# Substitutions in an antibody Fv against a snaclec agkicetin-C subunit beta-like protein

This site posed a problem of mixed chemistry: greasy side chains lay among acidic and basic ones, and a binder had to cover the former without stranding the latter away from water. The target was a snaclec agkicetin-C subunit beta-like protein from Labridae, possibly a single domain of it. All structures were generated by modelling, and the effects on binding were predicted from those interfaces rather than measured.

Target sequence: MEAVLVKENKTWEEALEYCRDRQSDLVSLMFEAAQKEVLKISNNSQTAQVWTGLRNLADSWLWVDGEKMMYQAWKGDEMPRCPALRHRCGALLPKEGRWESWDCTKKLNFVCHKFGGGN

Starting Fv: VH: QVQLVESGGGVVQPGRSLRLSCAASGFTLSSFNMHWVRQAPGKGLEWVAIIRRLFGRQYYADSVKGRFTISRDNSKNTLHLQMNSLRAEDTAIYYCARLPTGYYGGNDSSDGYVWGQGTTVTVSS VL: QSVLTQPPSVSEAPRQRVTISCSGSSSNIDPGDVNWYQQFPGKAPKLLIYYANKRASGVSDRFSGSKSGTSASLAISGLQSEDEAYYYCAAWDSSRFRMVFGGGTKLTVL

Predicted structure:
Amino acid sequence: MEAVLVKENKTWEEALEYCRDRQSDLVSLMFEAAQKEVLKISNNSQTAQVWTGLRNLADSWLWVDGEKMMYQAWKGDEMPRCPALRHRCGALLPKEGRWESWDCTKKLNFVCHKFGGGN
Amino acid sequence: QVQLVESGGGVVQPGRSLRLSCAASGFTLSSFNMHWVRQAPGKGLEWVAIIRRLFGRQYYADSVKGRFTISRDNSKNTLHLQMNSLRAEDTAIYYCARLPTGYYGGNDSSDGYVWGQGTTVTVSS
Amino acid sequence: QSVLTQPPSVSEAPRQRVTISCSGSSSNIDPGDVNWYQQFPGKAPKLLIYYANKRASGVSDRFSGSKSGTSASLAISGLQSEDEAYYYCAAWDSSRFRMVFGGGTKLTVL
């Protein structure tokens, strides 16, 4: 798996748009090996957290690209339930290797999957 | 001019196999989630399989799981559907398609979301 | 059987408005984005609406989509005879990890 750390500060929605404009998506950390690769590149982040493809929709945490969530690494070892409306985006804490729900309007560095081969 | 062209359909007896191909042009097939969707005569659309762009993960409809295999050949920019142990209920037009897949709408263009014209598979004695 | 439920047919007079409903669940329509396809007899489907309410390139503004909860709707205003076709809703299902389709709705313009 290849991932790209983008050292630009964007809200979760701006980050999603950035990745999707480049035939990619915000990263899905669907299994432990993917998490480990993303952690390595995220050590270079300019922000304490980085945006991922974690999103709460209809009271469910999902990878926005539609991948199955086979691995979880929530801070506190518990999936956040009923997060506040602004806190329905998932961020990775690179130093802790953990996920947390976070304020979607905060501007963070973010991780995309490898950019797609374009037309 | 994003385009998909299916081939490999035909008339076969139950229990036999067919391999469908879908040639993609105007885009790199491995950069997108790709689907097979079928339509039996006089019936609606039935999703068959997906190969996801990331890691080539594959998911199948329950009706074909264990019998059909979706794959891609990146060097030829071609999607395939290997259909084994064919049954009469597999009779359909088979479409390959690049479909919107996932959650939370973005700003991506619709120009790449296309269907092929389909290839017909008839399974009969 | 279809995971998403659509009426089998709808009809309306020319220049009027019709809506086509699509009912699903908390694993597909509710969290996800709904796509709508138009299919003429003997032709491949064509994308009309994606991400619930975005019109595909070249699609008339007479077509619009919406969703609320586990239901979605396709609306067609100013009906014309060339709108006679089958219409399908589709969504990615988060519990089944598959695309699910409605059974299709035949639109007749009277």

H: and L: mark the binder's heavy and light chains, and unprefixed residues belong to the target. Numbering runs sequentially along each chain. Each mutant was built on, and compared with, the best design so far, called the template.

## H:Arg52Val, H:Gly105Tyr and L:Ser94Arg

When introduced into this binder, H:Arg52Val, H:Gly105Tyr and L:Ser94Arg were predicted to impair binding severely. The complex could not be modelled reliably, so the new contacts were unknown. In the template, H:Arg52 of CDR-H2 formed a salt bridge with Glu67 and a hydrogen bond to the Asp65 backbone, neither possible for valine. The other substitutions added bulk near Arg20 and Leu62, leaving the cause unresolved. The template was retained.

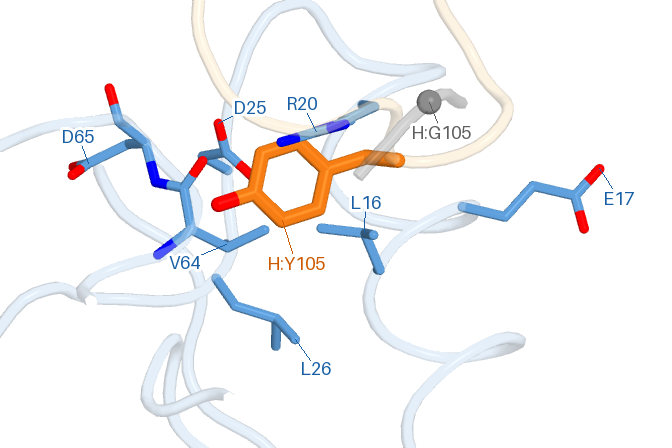
H:Gly105Tyr overlaid on the template's pose near Leu16, Glu17 and Arg20, with the old side chain gray, the new one orange and target residues blue. Each close-up shows one of several predicted models, with close polar atoms joined by dashes; the description keeps to bonds found in a majority of the models.

## H:Gly102Ala and H:Asp108Tyr

With H:Gly102Ala and H:Asp108Tyr, the complex was expected to form more readily. Both lay in CDR-H3. The glycine had only grazed the Val64–Gly66 loop, whereas alanine rested against Asp65. The aspartate had lacked a steady partner, whereas tyrosine lay against Arg20. Both plausibly added buried surface, though their shares could not be separated. This mutant became the template.

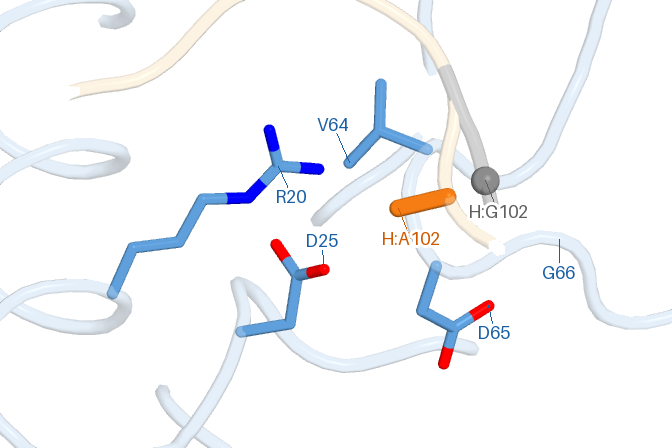
H:Gly102Ala beside Val64, Asp65 and Gly66.

## H:Tyr108Arg and L:Ser94Gly

H:Tyr108Arg with L:Ser94Gly appeared to impair predicted binding. The arginine gained a salt bridge to Asp25 and a hydrogen bond to the Ser24 backbone, but brought its positive charge close to Arg20. Repulsion may have outweighed those gains. The glycine also gave up a marginal contact with Leu62. Neither substitution was kept.

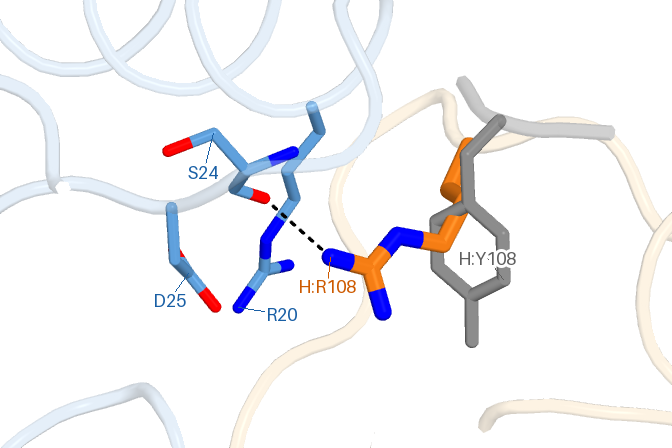
H:Tyr108Arg near Arg20, Ser24 and Asp25.

## H:Tyr104Leu

The bottom line on H:Tyr104Leu was improved predicted binding. This CDR-H3 tyrosine had touched Trp12, Glu13, Leu16, Arg55 and Leu57, hydrogen-bonding to Glu13. Leucine lost that bond and the Leu16 contact, but kept Trp12, Arg55 and Leu57 and reached Val64. A branched aliphatic side chain probably fitted this largely hydrophobic patch well enough to outweigh the lost hydrogen bond. The leucine joined the template.

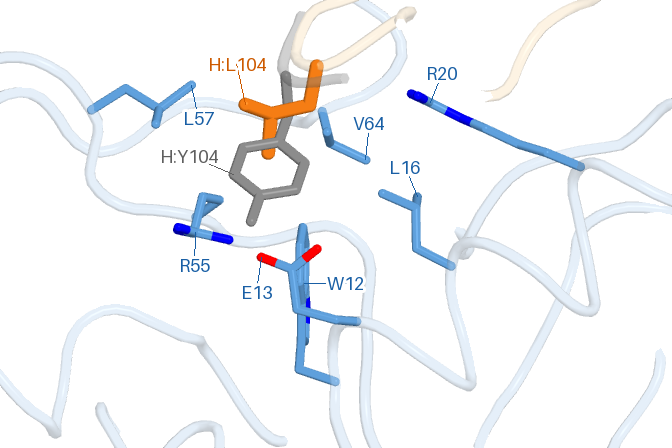
H:Tyr104Leu among Trp12, Glu13, Leu16, Arg55, Leu57 and Val64.

## H:Gly26Ser, H:Ser31Asn and H:Tyr103Thr

Once introduced, H:Gly26Ser, H:Ser31Asn and H:Tyr103Thr greatly weakened modelled binding. H:Tyr103 had covered Leu62, Trp63, Val64 and Gly66. Threonine preserved the backbone hydrogen bonds to Arg20 and Val64 and added another to Val64, but lost the ring's packing, the likeliest cost. In CDR-H1, H:Ser26 lost a faint contact with Asn119, and H:Asn31 gained a backbone bond to Gly118. The template stood.

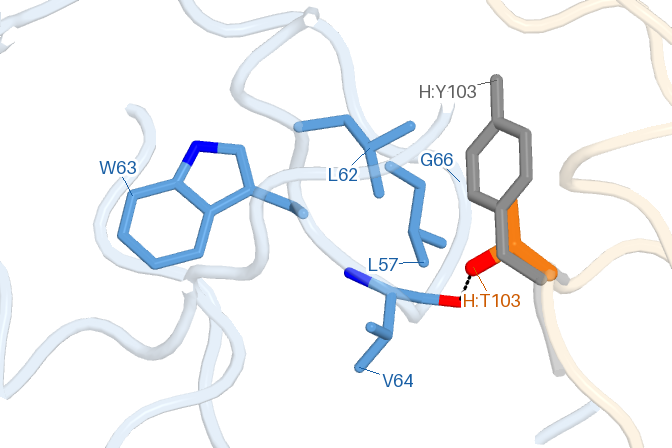
H:Tyr103Thr beside Leu62, Trp63, Val64 and Gly66.

## H:Tyr103Arg and L:Phe97Tyr

After H:Tyr103Arg and L:Phe97Tyr, the complex was predicted to form far less readily. No dependable binding geometry emerged. The first substitution put a charge where a ring had covered nonpolar surface, and the second added a hydroxyl to the CDR-L3 ring lying against Lys68. Either could have contributed, and both were discarded.

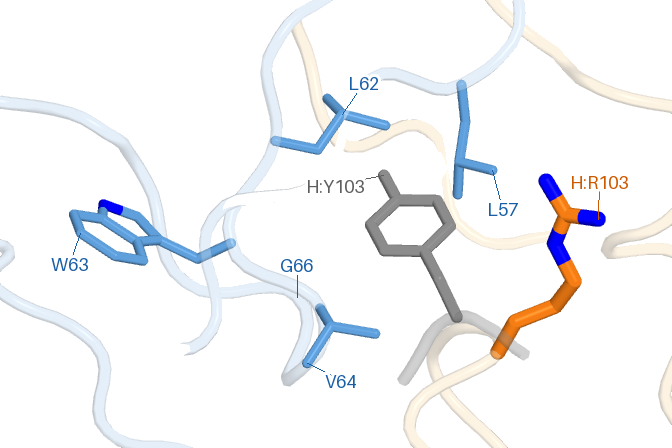
H:Tyr103Arg overlaid on the template's pose near Leu57, Leu62 and Val64.

## H:Leu99Ile, H:Asn107His and L:Pro31Leu

Together, H:Leu99Ile, H:Asn107His and L:Pro31Leu appeared to improve binding in the model. In CDR-L1, proline had touched Leu57, and leucine extended to Leu62 as well. H:Asn107 had only skimmed Glu17 and Arg20, whereas histidine settled against Leu16, which H:Leu104 now also reached. H:99 had no steady contact with either side chain. Broader hydrophobic coverage may have offset a lost hydrogen bond from L:Trp92 to Gly66. All three entered the template.

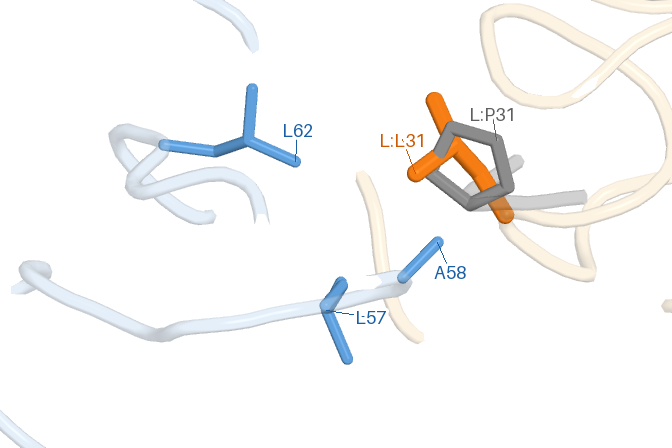
L:Pro31Leu beside Leu57, Ala58 and Leu62.

## H:Ala102Asp and H:Tyr108Gln

For H:Ala102Asp with H:Tyr108Gln, the bottom line was poorer predicted binding. The aspartate still touched Asp65 and formed a salt bridge with Arg20, but also sat near the like charge of Asp25. Glutamine lost the packing and hydrogen bond that tyrosine had by then made with Arg20, and H:His107 left Leu16. The new ion pair apparently did not repay these costs, and the template was unchanged.

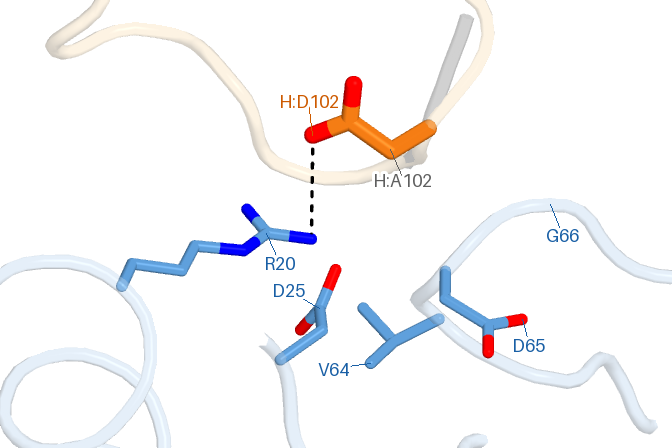
H:Ala102Asp among Arg20, Asp25 and Asp65.

## H:Gly26Ser and H:Phe32Thr

When introduced into the template, H:Gly26Ser and H:Phe32Thr had essentially no effect on predicted binding. Serine brushed Asn119 as glycine had, and threonine lost only a glancing contact with Gln23. These CDR-H1 positions seemed peripheral, and the substitutions were not carried forward.

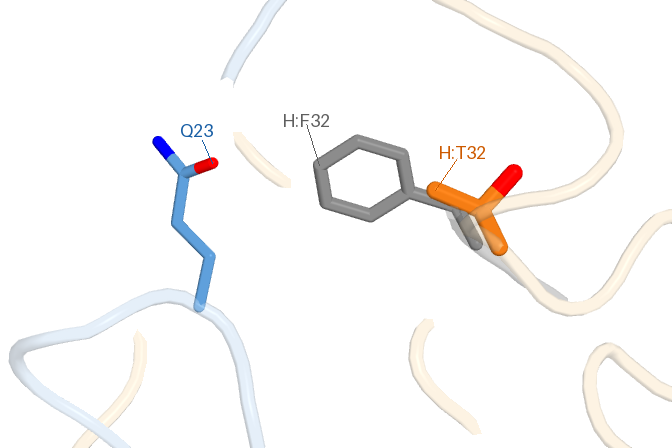
H:Phe32Thr near Gln23.

## H:Gly26Leu, H:Arg52Lys and H:Leu104Glu

With H:Gly26Leu, H:Arg52Lys and H:Leu104Glu, the complex was computed to form much less readily. Lysine kept the Glu67 salt bridge, but its backbone partner shifted from Asp65 to Gly66. Glutamate paired with Arg55 but lost Val64 and placed a carboxylate against Trp12, Leu16 and Leu57, where shedding water was probably costly. H:Leu26 found no steady partner, and neighboring CDR-H3 contacts with Leu16, Arg20 and Leu57 lapsed. The template was retained.

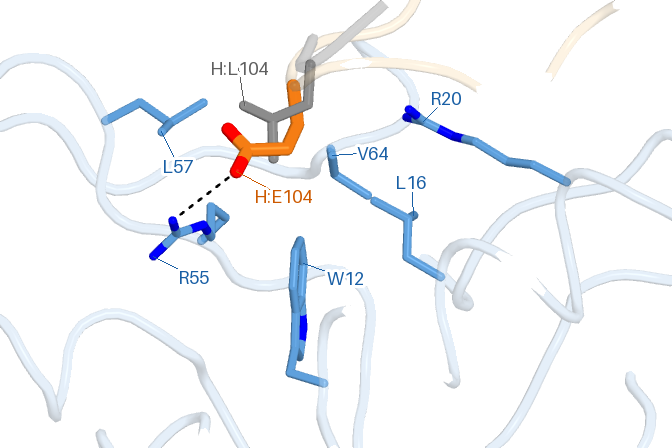
H:Leu104Glu among Trp12, Leu16, Arg55 and Leu57.

## H:Ser31Asn and H:Leu104Phe

H:Ser31Asn with H:Leu104Phe appeared to reduce modelled binding. The asparagine merely brushed the target's C-terminal stretch, much as serine had. Phenylalanine touched Glu13 but missed Val64, like the earlier tyrosine, and the backbone hydrogen bond to Arg20 disappeared. H:Tyr108 also lost its bond to Arg20, suggesting that the ring shifted the loop. Neither substitution was adopted.

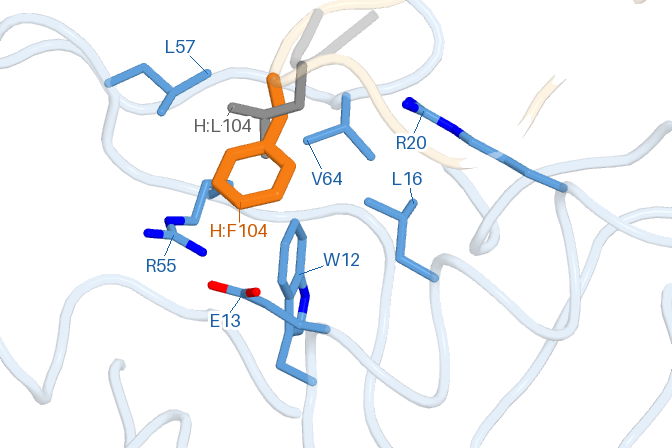
H:Leu104Phe among Trp12, Glu13, Arg20 and Val64.

## H:Arg53Tyr, H:Leu104Val and L:Phe97Tyr

The bottom line on H:Arg53Tyr, H:Leu104Val and L:Phe97Tyr was much poorer predicted binding. Valine held Leu16 and Leu57 but lost Trp12, Arg55 and Val64, and was probably too short for the patch. H:Tyr53 exchanged several faint contacts for one with His113, while L:Tyr97 kept Lys68 but lost Glu67. The effects could not be separated, and the template stood.

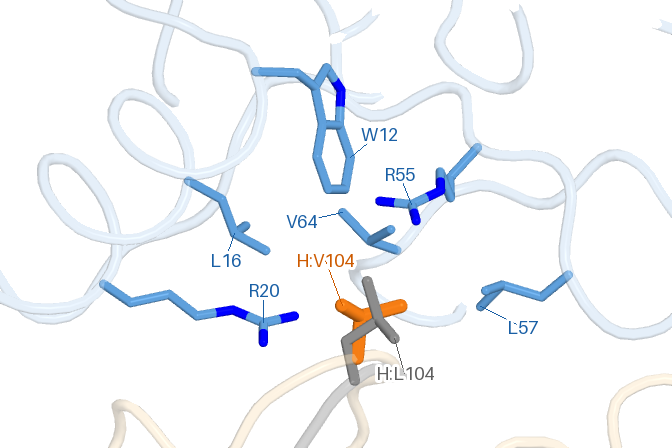
H:Leu104Val among Trp12, Leu16, Arg55, Leu57 and Val64.

## H:Phe55Asp and H:Tyr103Arg

When introduced together, H:Phe55Asp and H:Tyr103Arg were predicted to impair binding sharply. H:Phe55 of CDR-H2 had covered Met1, Met30 and Phe31. Aspartate kept only Phe31 and came near the negative Glu67. H:Arg103 preserved its backbone bonds and touched Leu62 and Val64, but lost Leu57 and Gly66. Each traded aromatic coverage for a charge on nonpolar surface, a plausible cause. Both were discarded.

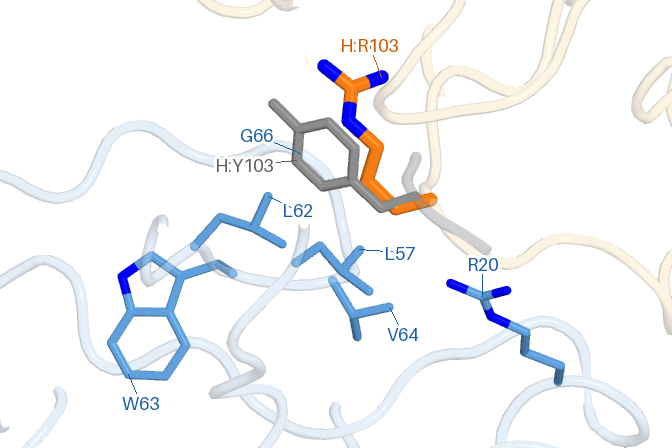
H:Tyr103Arg near Arg20, Leu57, Leu62, Val64 and Gly66.

## H:Leu54Asn and L:Trp92Thr

Following H:Leu54Asn and L:Trp92Thr, the complex was expected to form far less readily. Its geometry was too uncertain to interpret. H:Leu54 had nestled against Met30, Glu67 and His113, and a polar amide may have served poorly there. L:Trp92 had only grazed Gly66, although its large ring could have supported neighboring loops. The template was kept.

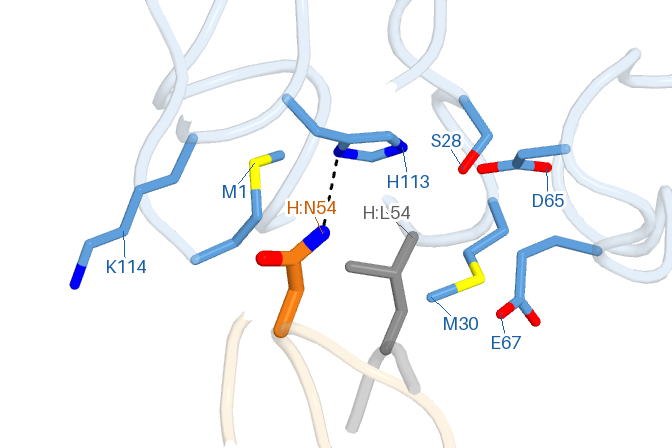
H:Leu54Asn near Met30, Glu67 and His113.

## H:Asn33Ser and H:Arg52Ser

H:Asn33Ser with H:Arg52Ser appeared to impair predicted binding greatly. H:Ser52 hardly reached Glu67, losing both the salt bridge and the hydrogen bond to the Asp65 backbone. Contacts with Leu16, Arg20 and Ala58 lapsed elsewhere. H:33 had no steady target contact before or after, so the arginine's loss was the likelier cause, though an indirect effect remained possible. The template was unchanged.

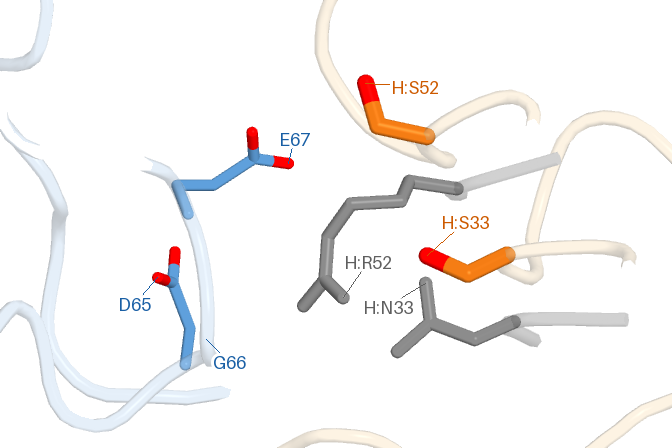
H:Arg52Ser and H:Asn33Ser, shown with Asp65, Gly66 and Glu67.

## H:Arg57Tyr, H:Tyr103Glu and L:Trp92Leu

For H:Arg57Tyr, H:Tyr103Glu and L:Trp92Leu, the bottom line was far poorer computed binding. The mutant could not be placed reliably on the target. H:Arg57 had lain along Met30, Phe31 and Met70, H:Tyr103 across the Leu57–Leu62–Val64 patch, and L:Trp92 just within reach of Gly66. A carboxylate seemed ill suited to that patch, but the cause was not isolated. None was kept.

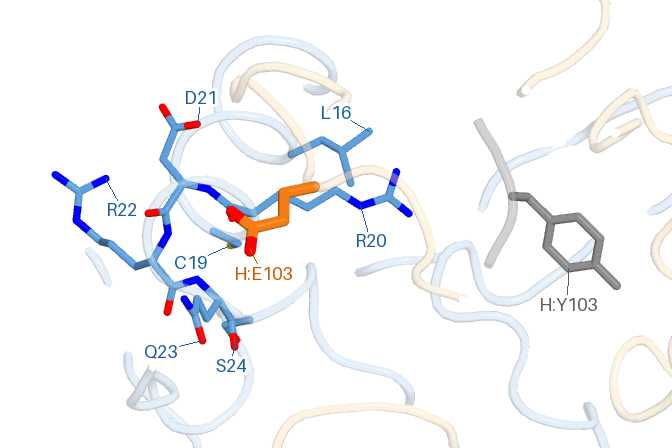
H:Tyr103Glu overlaid on the template's pose, with Leu16, Cys19, Arg20 and Gln23 drawn.

## The resulting design

The best design carried H:Leu99Ile, H:Gly102Ala, H:Tyr104Leu, H:Asn107His, H:Asp108Tyr and L:Pro31Leu. It was predicted to bind far better than the starting Fv, and its interface was modelled with confidence.

Final Fv: VH: QVQLVESGGGVVQPGRSLRLSCAASGFTLSSFNMHWVRQAPGKGLEWVAIIRRLFGRQYYADSVKGRFTISRDNSKNTLHLQMNSLRAEDTAIYYCARIPTAYLGGHYSSDGYVWGQGTTVTVSS VL: QSVLTQPPSVSEAPRQRVTISCSGSSSNIDLGDVNWYQQFPGKAPKLLIYYANKRASGVSDRFSGSKSGTSASLAISGLQSEDEAYYYCAAWDSSRFRMVFGGGTKLTVL

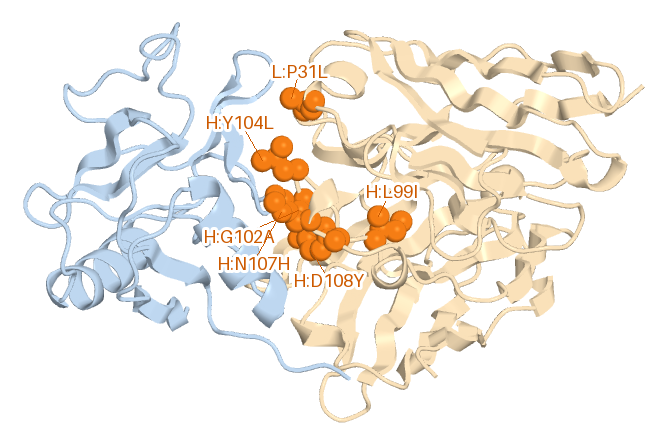
The whole final complex, with the target pale blue, the binder pale orange and side chains that differ from the start as orange spheres.

## What the target wanted from a binder

The predictions favored close nonpolar coverage of Trp12, Leu16, Leu57, Leu62 and Val64, centered on tyrosine at H:103 and leucine at H:104, with backbone hydrogen bonds to Arg20 and Val64. Only the leucine was tested alone, so the other preferences were inferred from combined substitutions. Around this core, the favored design had a small alanine at H:102, histidine at H:107, tyrosine at H:108 against Arg20, and leucine at L:31.

In CDR-H2, the predictions favored arginine at H:52, pairing with Glu67 and bonding to the Asp65 backbone, and hydrophobic residues at H:54 and H:55 over Met30 and its neighbors. They disfavored mutants with small or charged residues at H:103, aromatic, shorter or acidic residues at H:104, or new charges between Arg20 and Asp25, where attracting one meant approaching the like charge of the other. No mutant that gained a salt bridge was predicted to bind better.